# Mutating an antibody Fv against the antitoxin PasI (RatB)

A cysteine, set between a pair of leucines and the two glycines that end the chain, marks one edge of the site on PasI (RatB). This Sporomusaceae protein is the antitoxin component of the RatAB module and belongs to the ubiquitin-RnfH superfamily.

Target: MKQITIEIQCRLPADKKTLSLQASPGATVAEVLAEAGLTGISEAIVVYNGQAVCPDDKLTADGVIIILPLLCGG

Starting Fv: VH: QVKLQQSGAEFVKAGASVKLSCKTSGYDFLYYNTHWVKQSPGQGLEWIGEIFPKYDNTNYNQKFKGKATLTVDKSSSTAYMHLNSLTSEDSAVYYCTSSDVIMTSWGQGTTVTVSS VL: DIELTQSPLSLPVSLGDQASISCTSSQSVRLNKVNTLLHWYLQKPGQSPKLLIYTASNRASGVPDRFSGSGSGTDFTLKISRVEAADLGIYFCSQNLRISWTFGGGTKLEIK

The predicted pose of the binder on its target:
């Protein structure tokens, strides 16, 4: 079984952290975030390799999930 | 200070290729997408594609598949776009931009002029 | 792809007028409960585009409060309460829901 490596960068001010985990190709964003203990972030913007994603979107390759607060100018 | 410095104007013959560069500074290049956008004379903006430098992950507008190839040099924080088989329709200003989720920083643009 | 249609294509105004620019998407650009991935850019003559409004209604840093964005789902509006000479140029809406970025065709704000 071929696993993919997902780096997670949570950039929320109250919960900044970085971690890495292994997932099966085709795991959803929601599943990976839940495994990382990052639930209840429905108002954050979640970005996978630079693309905004929804909870049901699937992860197919090694990559980085970045969790951003509501955008603040700039 | 976030900066995207693009290479100089290109004057090339139809059928040739060109490689445009976008040297970045002032942010963590590996973790932000770099996009390329075309602006034809008198026309709007067309997204060409993007590259996520950490993993070299690319996505292309279907119209530009086969025309454009996006790469990066991680050590110099520089993005590149290669355009092949140029025609007069490729004459345009090409921008690089960076995004965390939206395009907030733009290069100054590179003009490509293709002569027959 | 999600198509964005702007109207009008050209908007002649007098300085001090209110201006209103429309952007309509072919399908919803809502990402989640609070975030809609619809943005506005201004390109002044001879310059690169600059971000004006992000996520439908949030002003970018340094953008005066006479600019306001509104709308949801598929219908969006950019308003300028009092047009100044510095506001002249071409306005683009843009979206990046999911895979492809697209841009509206542009609205040229110009003096009557």
């Amino acid at each position: 079984m071929k696993q993919i490596t997902i780096e997670i960068q949570c950039r929320l001010p109250a919960d900044k952290k970085t971690l890495s985990l292994q997932a099966s190709p085709g795991a959803t964003v929601a599943e990976v975030l839940a495994e990382a203990g990052l639930t209840g972030i429905s108002e954050a913007i979640v970005v996978y390799n630079g693309q905004a994603v929804c909870p049901d979107d699937k992860l197919t390759a090694d990559g980085v999930i970045i969790i951003l607060p509501l955008l603040c100018g700039g | 200070q976030v900066k995207l410095q693009q290479s100089g104007a290109e004057f090339v013959k139809a059928g040739a290729s060109v490689k445009l560069s976008c040297k970045t500074s002032g942010y963590d290049f590996l973790y932000y997408n770099t996009h390329w956008v075309k602006q034809s004379p008198g026309q709007g903006l067309e997204w060409i594609g993007e590259i996520f430098p950490k993993y070299d992950n690319t996505n292309y507008n279907q119209k530009f598949k086969g025309k454009a190839t996006l790469t990066v040099d991680k050590s110099s924080s520089t993005a590149y776009m290669h355009l092949n088989s140029l025609t007069s329709e490729d004459s345009a200003v090409y921008y690089c931009t960076s995004s965390d989720v939206i395009m907030t920083s733009w290069g100054q643009g590179t003009t490509v002029t293709v002569s027959s | 792809d999600i198509e964005l249609t702007q109207s009008p294509l050209s908007l002649p105004v007098s300085l001090g007028d209110q201006a209103s620019i429309s952007c309509t998407s072919s399908q919803s650009v809502r990402l989640n409960k609070v975030n809609t991935l619809l943005h506005w850019y201004l390109q002044k003559p001879g310059q690169s585009p600059k971000l004006l409004i992000y996520t439908a209604s949030n002003r970018a840093s340094g953008v005066p409060d006479r600019f306001s964005g509104s709308g949801s789902g598929t219908d969006f509006t950019l308003k300028i309460s009092r047009v100044e000479a510095a506001d002249l140029g071409i306005y683009f809406c843009s979206q990046n829901l999911r895979i492809s970025w697209t841009f509206g065709g542009g609205t040229k704000l110009e003096i009557k």

Every statement about binding here rests on a prediction of the interface, with structures and outcomes computed rather than measured. Numbering is sequential along each chain. Each design mutates the template, meaning the best sequence so far.

At the start, CDR-H1 and CDR-H2 surround target Val64 and the loop at target Gly50. CDR-H3 covers a hydrophobic patch including target Val47, Leu68 and Leu71, while CDR-L1 follows target Glu43 to Ile45.

## Design 1: histidine in place of heavy Tyr55, aspartate in place of heavy Met103

Per the model, this pair probably enhances recognition of the target. In CDR-H2, the smaller histidine ring stays against target Asp62 and Gly63 but gives up target Val64. In CDR-H3, aspartate rests on target Leu71, whereas methionine had no lasting contact. Heavy Val101 loses target Ile45 and Leu68. The new contact may help, but neither mutation can be credited alone. Both enter the template.

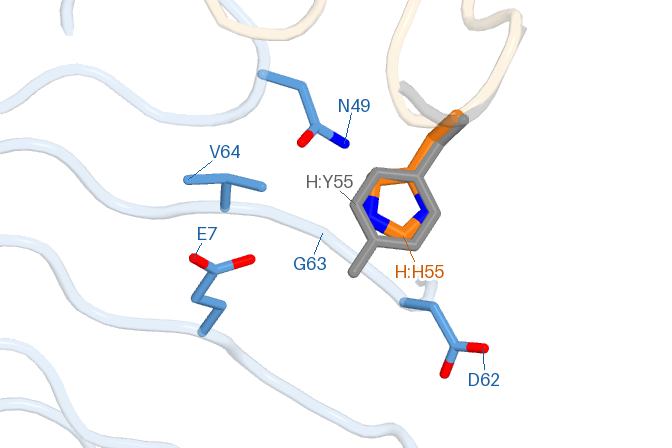
Histidine (orange) in place of heavy Tyr55 (gray), with target Asp62, Gly63 and Val64 in blue. The close-ups each come from a single predicted structure, whose polar contacts are dashed; the description keeps to bonds found in a majority of the models.

## Design 2: leucine in place of heavy Ile102, valine in place of light Ser61

In this binder, these mutations are predicted to reduce binding sharply. Heavy Ile102 in CDR-H3 lies against target Leu70 and Leu71, while light Ser61 in CDR-L2 only grazes target Gly73. The variant has no reliable placement on the target. Leucine is similarly hydrophobic, so branching may matter here, although the valine could also be responsible.

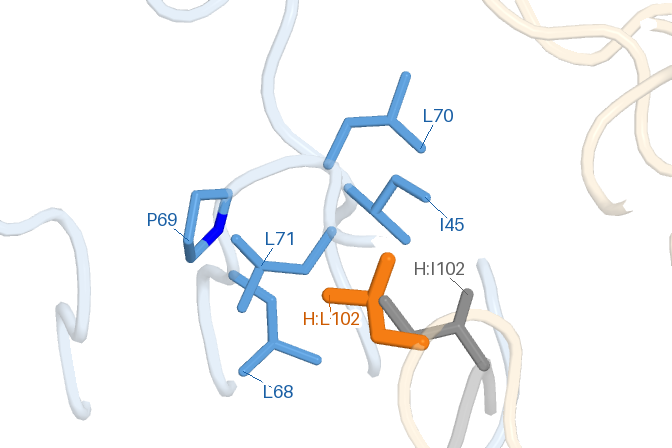
Leucine in place of heavy Ile102, near target Leu68, Leu70 and Leu71.

## Design 3: tryptophan in place of heavy Tyr32, valine in place of heavy Ile102

With these mutations, the modelled Fv appears to bind the target much less tightly, and its position becomes uncertain. Tryptophan adds bulk in CDR-H1, where tyrosine hydrogen bonds to target Arg11. Valine shortens the side chain facing target Leu70 and Leu71. A preference for isoleucine would fit both this design and the previous one, but neither isolates it.

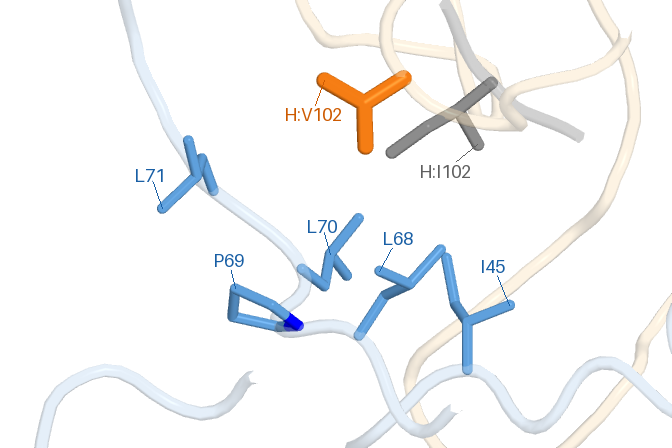
Valine in place of heavy Ile102, near target Leu68, Leu70 and Leu71.

## Design 4: proline in place of heavy Glu50, tyrosine in place of light Ser61

Predicted affinity for this pair is compromised. Heavy Glu50 in CDR-H2 lies against target Gln51 and hydrogen bonds to it; proline has no polar side chain and hardly reaches it. Light Tyr61 gains contact with target Gly73 and Gly74, and light Tyr54 bonds to the backbone of target Cys72. These gains at the tail seem not to offset the lost glutamate or possible strain from proline.

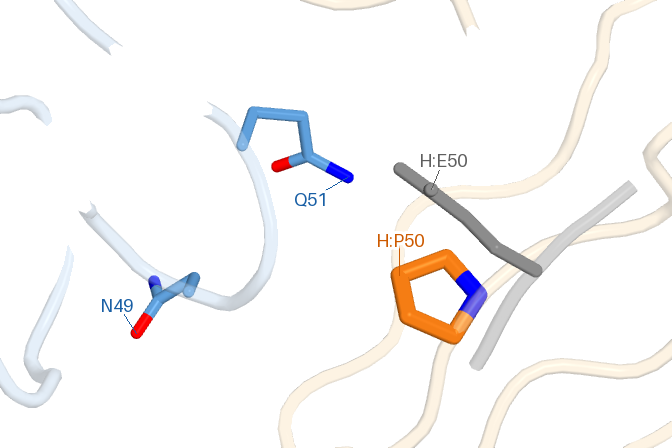
Proline in place of heavy Glu50, with target Asn49 and Gln51.

## Design 5: serine in place of heavy Val101, tyrosine in place of light Asn32, glutamine in place of light Ile99

Computed binding with these mutations worsens greatly, and no dependable complex emerges. Heavy Val101 sits against target Val47, Gln51 and Ala52, a largely nonpolar spot that probably suits serine poorly. Light Asn32 hydrogen bonds to the backbone of target Ala44, where a large ring may not fit. Light Ile99 in CDR-L3 merely brushes target Gln51.

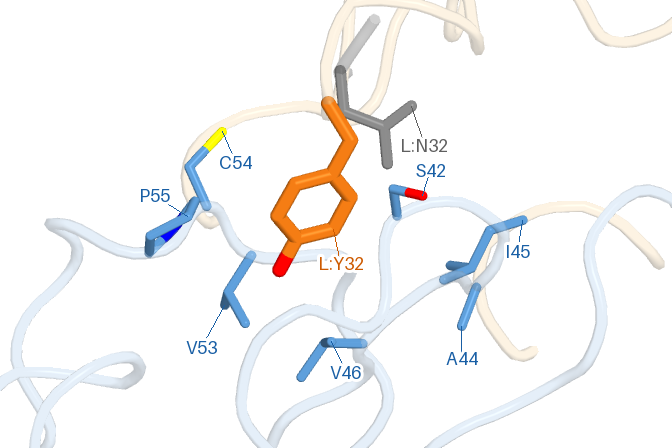
Tyrosine in place of light Asn32, near target Ser42, Ala44 and Ile45.

## Design 6: alanine in place of light Asn35, glycine in place of light Ile99

The computed verdict on this variant is inconsequential. Alanine drops the asparagine's hydrogen bond to the backbone of target Glu43 but stays against target Ile45. Glycine, like isoleucine, only skims target Gln51. Light Val34 picks up target Leu70, which may compensate. Neither original side chain looks essential, and the template remains design 1.

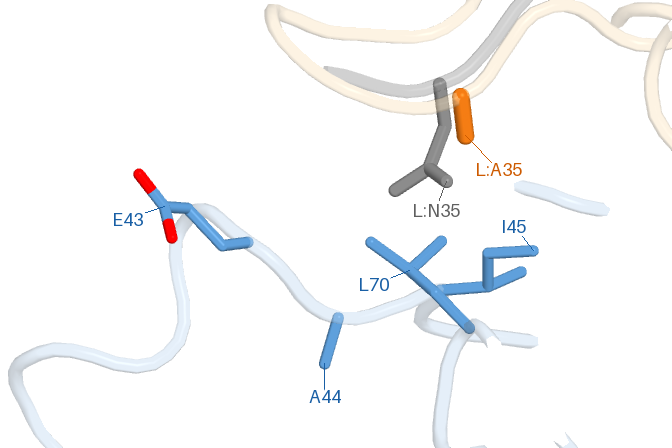
Alanine in place of light Asn35, with target Glu43, Ile45 and Leu70.

## Design 7: leucine in place of heavy Phe52, leucine in place of light Ile99

Per the model, the two leucines probably impair recognition of the target severely, leaving no trustworthy arrangement of the complex. Heavy Phe52 in CDR-H2 covers target Asn49, Gly50 and Val64. A flat ring can lie along the backbone exposed at a glycine more closely than leucine can. Since light position 99 tolerates glycine in design 6, the lost ring is the likelier cause.

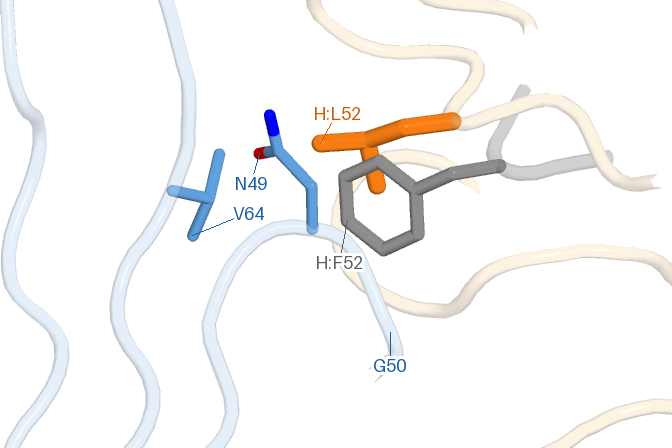
Leucine in place of heavy Phe52, with target Asn49, Gly50 and Val64.

## Design 8: histidine in place of heavy Tyr31, glutamate in place of light Leu37

In this binder, the pair is expected to reduce binding greatly, and the Fv cannot be placed with confidence. Heavy Tyr31 hydrogen bonds to target Glu7 and spans target Glu7, Gln9 and Val64, a reach histidine may lack. Light Leu37 in CDR-L1 lightly touches target Ile45 and Ala52, so glutamate would bring charge near a nonpolar surface. Either mutation could explain the loss.

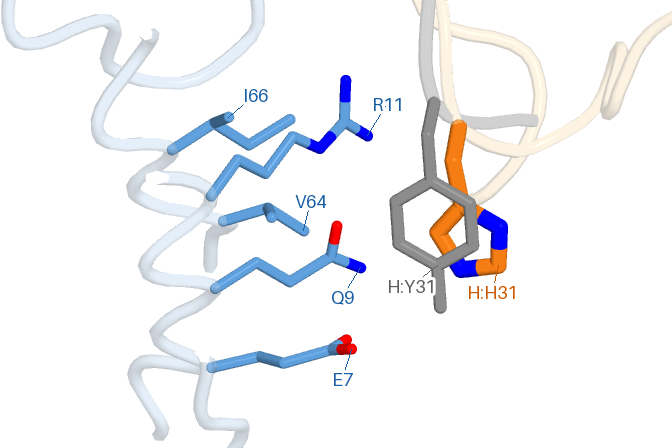
Histidine in place of heavy Tyr31, overlaid on the template's pose, with target Glu7, Gln9 and Val64.

## Design 9: phenylalanine in place of heavy Tyr32, tyrosine in place of light Arg98

With these mutations, the modelled Fv appears to bind far less tightly and finds no settled orientation. Phenylalanine lacks the hydroxyl of the tyrosine that bonds to target Arg11. In CDR-L3, tyrosine cannot reproduce the arginine's salt bridge with target Asp57. Both polar groups go at once, so the cost of each is unknown.

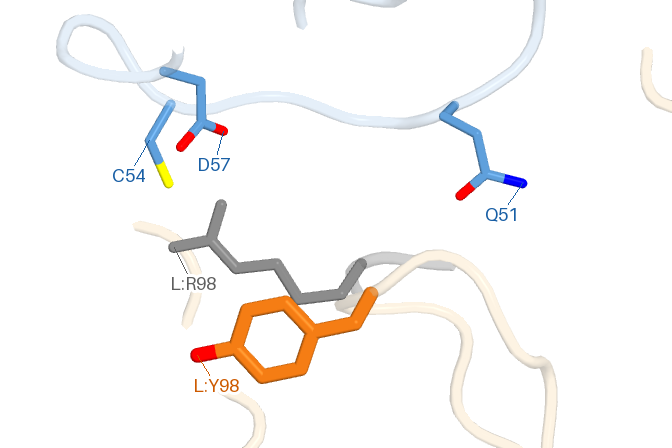
Tyrosine in place of light Arg98, overlaid on the template's pose, with target Gln51, Cys54 and Asp57.

## Design 10: histidine in place of heavy Phe52, threonine in place of light Ser61

Predicted affinity for this pair is badly compromised, with no credible complex to inspect. Histidine keeps a ring at the position facing target Asn49, Gly50 and Val64, but a smaller, more polar one. Threonine is a mild change at the fringe, near target Gly73. Together with design 7, this suggests that heavy position 52 needs to be both aromatic and hydrophobic.

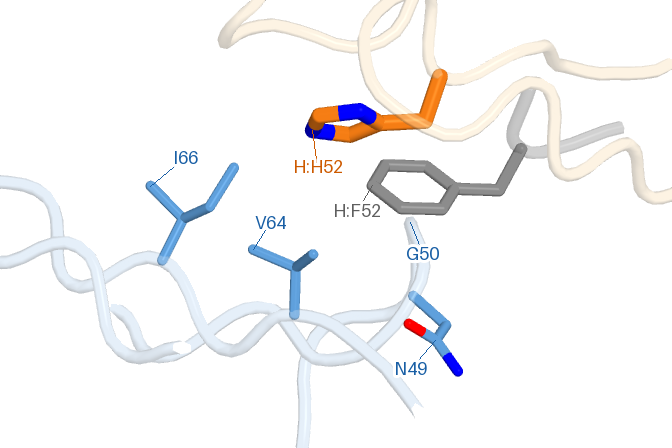
Histidine in place of heavy Phe52, with target Asn49, Gly50, Val64 and Ile66.

## Design 11: asparagine in place of heavy Asp100, lysine in place of light Ala60

Predicted binding with this pair improves. In CDR-H3, aspartate rests on target Leu68, whereas asparagine only grazes target Val47 and Leu68. Light position 60, in CDR-L2, has no stable contact before or after. Heavy Tyr31 gains target Ile66, and heavy Tyr32 loses its bond to target Arg11, which therefore seems dispensable. The contacts do not clearly explain the gain, though removing a charge beside hydrophobic residues may help. Both mutations join the template.

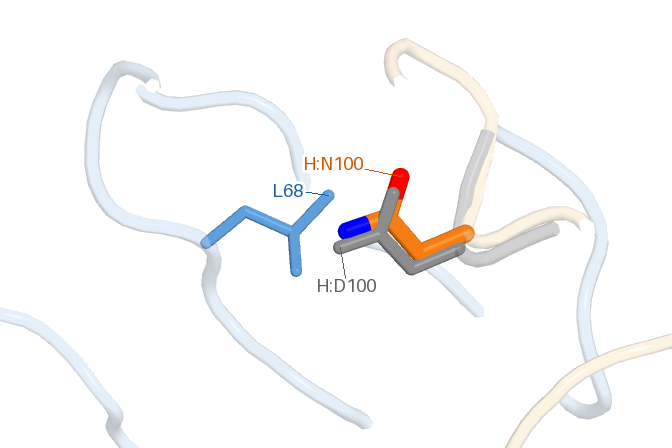
Asparagine in place of heavy Asp100, with target Leu68.

## Design 12: phenylalanine in place of heavy Asp103, glutamate in place of light Leu31

The computed verdict on this variant is strongly detrimental, and its placement is unresolved. Light Leu31 in CDR-L1 sits against target Ile45 and Ala52, where burying a carboxylate would probably be costly. Phenylalanine might suit target Leu71 chemically, but it is much larger than the aspartate there and could crowd CDR-H3.

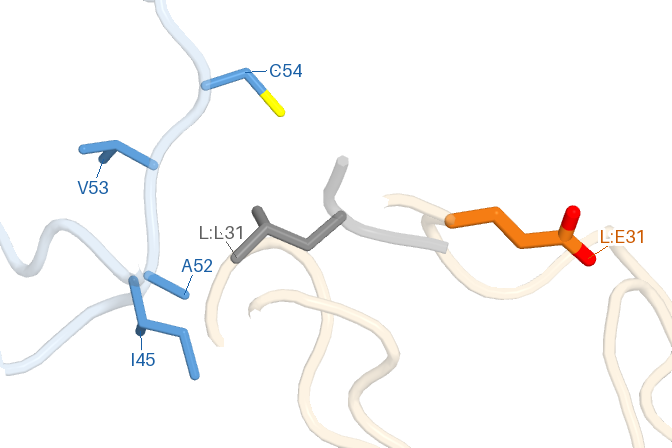
Glutamate in place of light Leu31, overlaid on the template's pose, with target Ile45 and Ala52.

## Design 13: tyrosine in place of heavy His55, glycine in place of heavy Asp56

Per the model, these CDR-H2 mutations probably leave recognition of the target intact. The restored tyrosine keeps target Asp62 and Gly63 and regains target Val64, which heavy Lys54 also meets. Heavy position 56 makes no lasting contact in either form. Target Leu71 loses its contact with heavy Ile102 and its backbone bond to light Tyr54, so gains and losses may cancel. The template remains design 11.

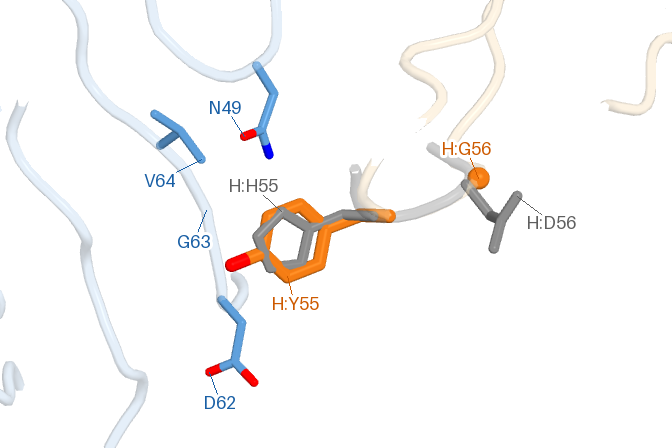
Tyrosine in place of heavy His55 and glycine in place of heavy Asp56, with target Asp62, Gly63 and Val64.

## Design 14: serine in place of heavy Asp28, tyrosine in place of heavy His55, phenylalanine in place of light Tyr54

In this binder, the three mutations are predicted to boost binding. Serine in CDR-H1 gives up the aspartate's faint contact with target Arg11, and heavy Tyr55 again reaches target Val64. At light framework position 54, tyrosine lies against target Leu71 and bonds to its backbone; phenylalanine loses that bond but spreads across target Leu70, Leu71 and Cys72. Heavy Asp103 gains target Cys72, while heavy Ile102 loses target Leu71.

A plain ring plausibly suits this hydrophobic tail, though its contribution is not isolated. All three mutations are carried forward.

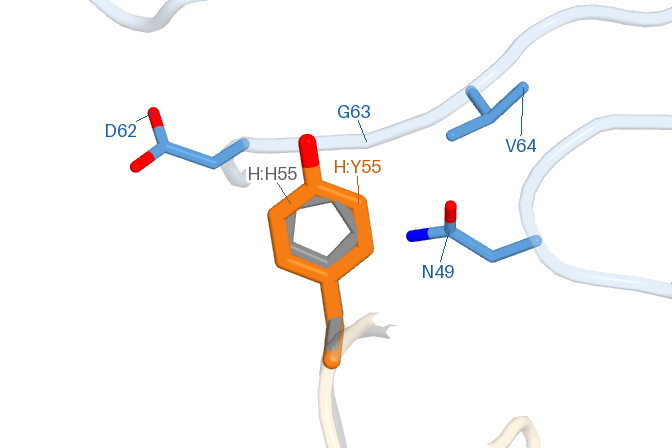
Tyrosine in place of heavy His55, with target Asn49, Asp62, Gly63 and Val64.

## Design 15: isoleucine in place of light Leu31, proline in place of light Ser100

With these mutations, the modelled Fv appears to bind about as tightly as the template. Isoleucine keeps target Ile45 and Ala52 and adds target Val53, suggesting that either aliphatic shape fits. Light position 100 in CDR-L3 has no persistent contact either way. Heavy Glu50 settles against target Gln51, while heavy Phe52 loses target Val64. Neither mutation is kept.

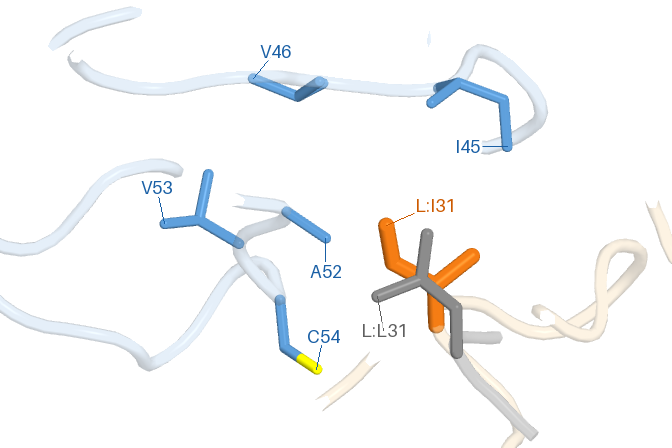
Isoleucine in place of light Leu31, with target Ile45, Ala52 and Val53.

## The resulting Fv

Design 14 is the best overall, predicted to bind far better than the start, with moderate confidence in its interface. It differs from the start by heavy Ser28, Asn100 and Asp103 and light Phe54 and Lys60.

Sequence: VH: QVKLQQSGAEFVKAGASVKLSCKTSGYSFLYYNTHWVKQSPGQGLEWIGEIFPKYDNTNYNQKFKGKATLTVDKSSSTAYMHLNSLTSEDSAVYYCTSSNVIDTSWGQGTTVTVSS VL: DIELTQSPLSLPVSLGDQASISCTSSQSVRLNKVNTLLHWYLQKPGQSPKLLIFTASNRKSGVPDRFSGSGSGTDFTLKISRVEAADLGIYFCSQNLRISWTFGGGTKLEIK

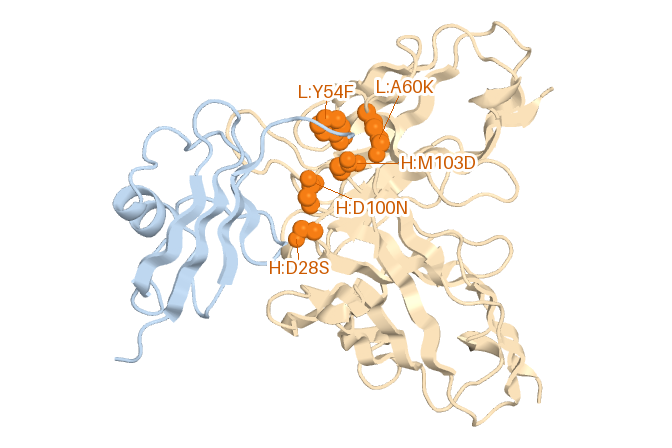
The whole complex, with the target pale blue, the Fv pale orange and side chains that differ from the start as orange spheres.

## What this target wants from a binder

The predictions favor aromatic rings around target Val64: tyrosine at heavy 31, bonding to target Glu7, and phenylalanine at heavy 52, over target Gly50. Heavy 55 accepts tyrosine or histidine. For the hydrophobic patch and tail, they favor valine at heavy 101, isoleucine at heavy 102, phenylalanine at light 54, and leucine or isoleucine at light 31. Neutral asparagine at heavy 100 and compact aspartate at heavy 103 each accompany a predicted gain.

The polar contacts that look worth keeping include heavy Glu50 with target Gln51 and light Asn32 with the backbone of target Ala44.

The predictions argue against glutamate near target Ile45 and Ala52, proline at heavy 50, and even conservative replacements of heavy Tyr32, Phe52 or Ile102. Because every design combines mutations, each of these preferences is an inference.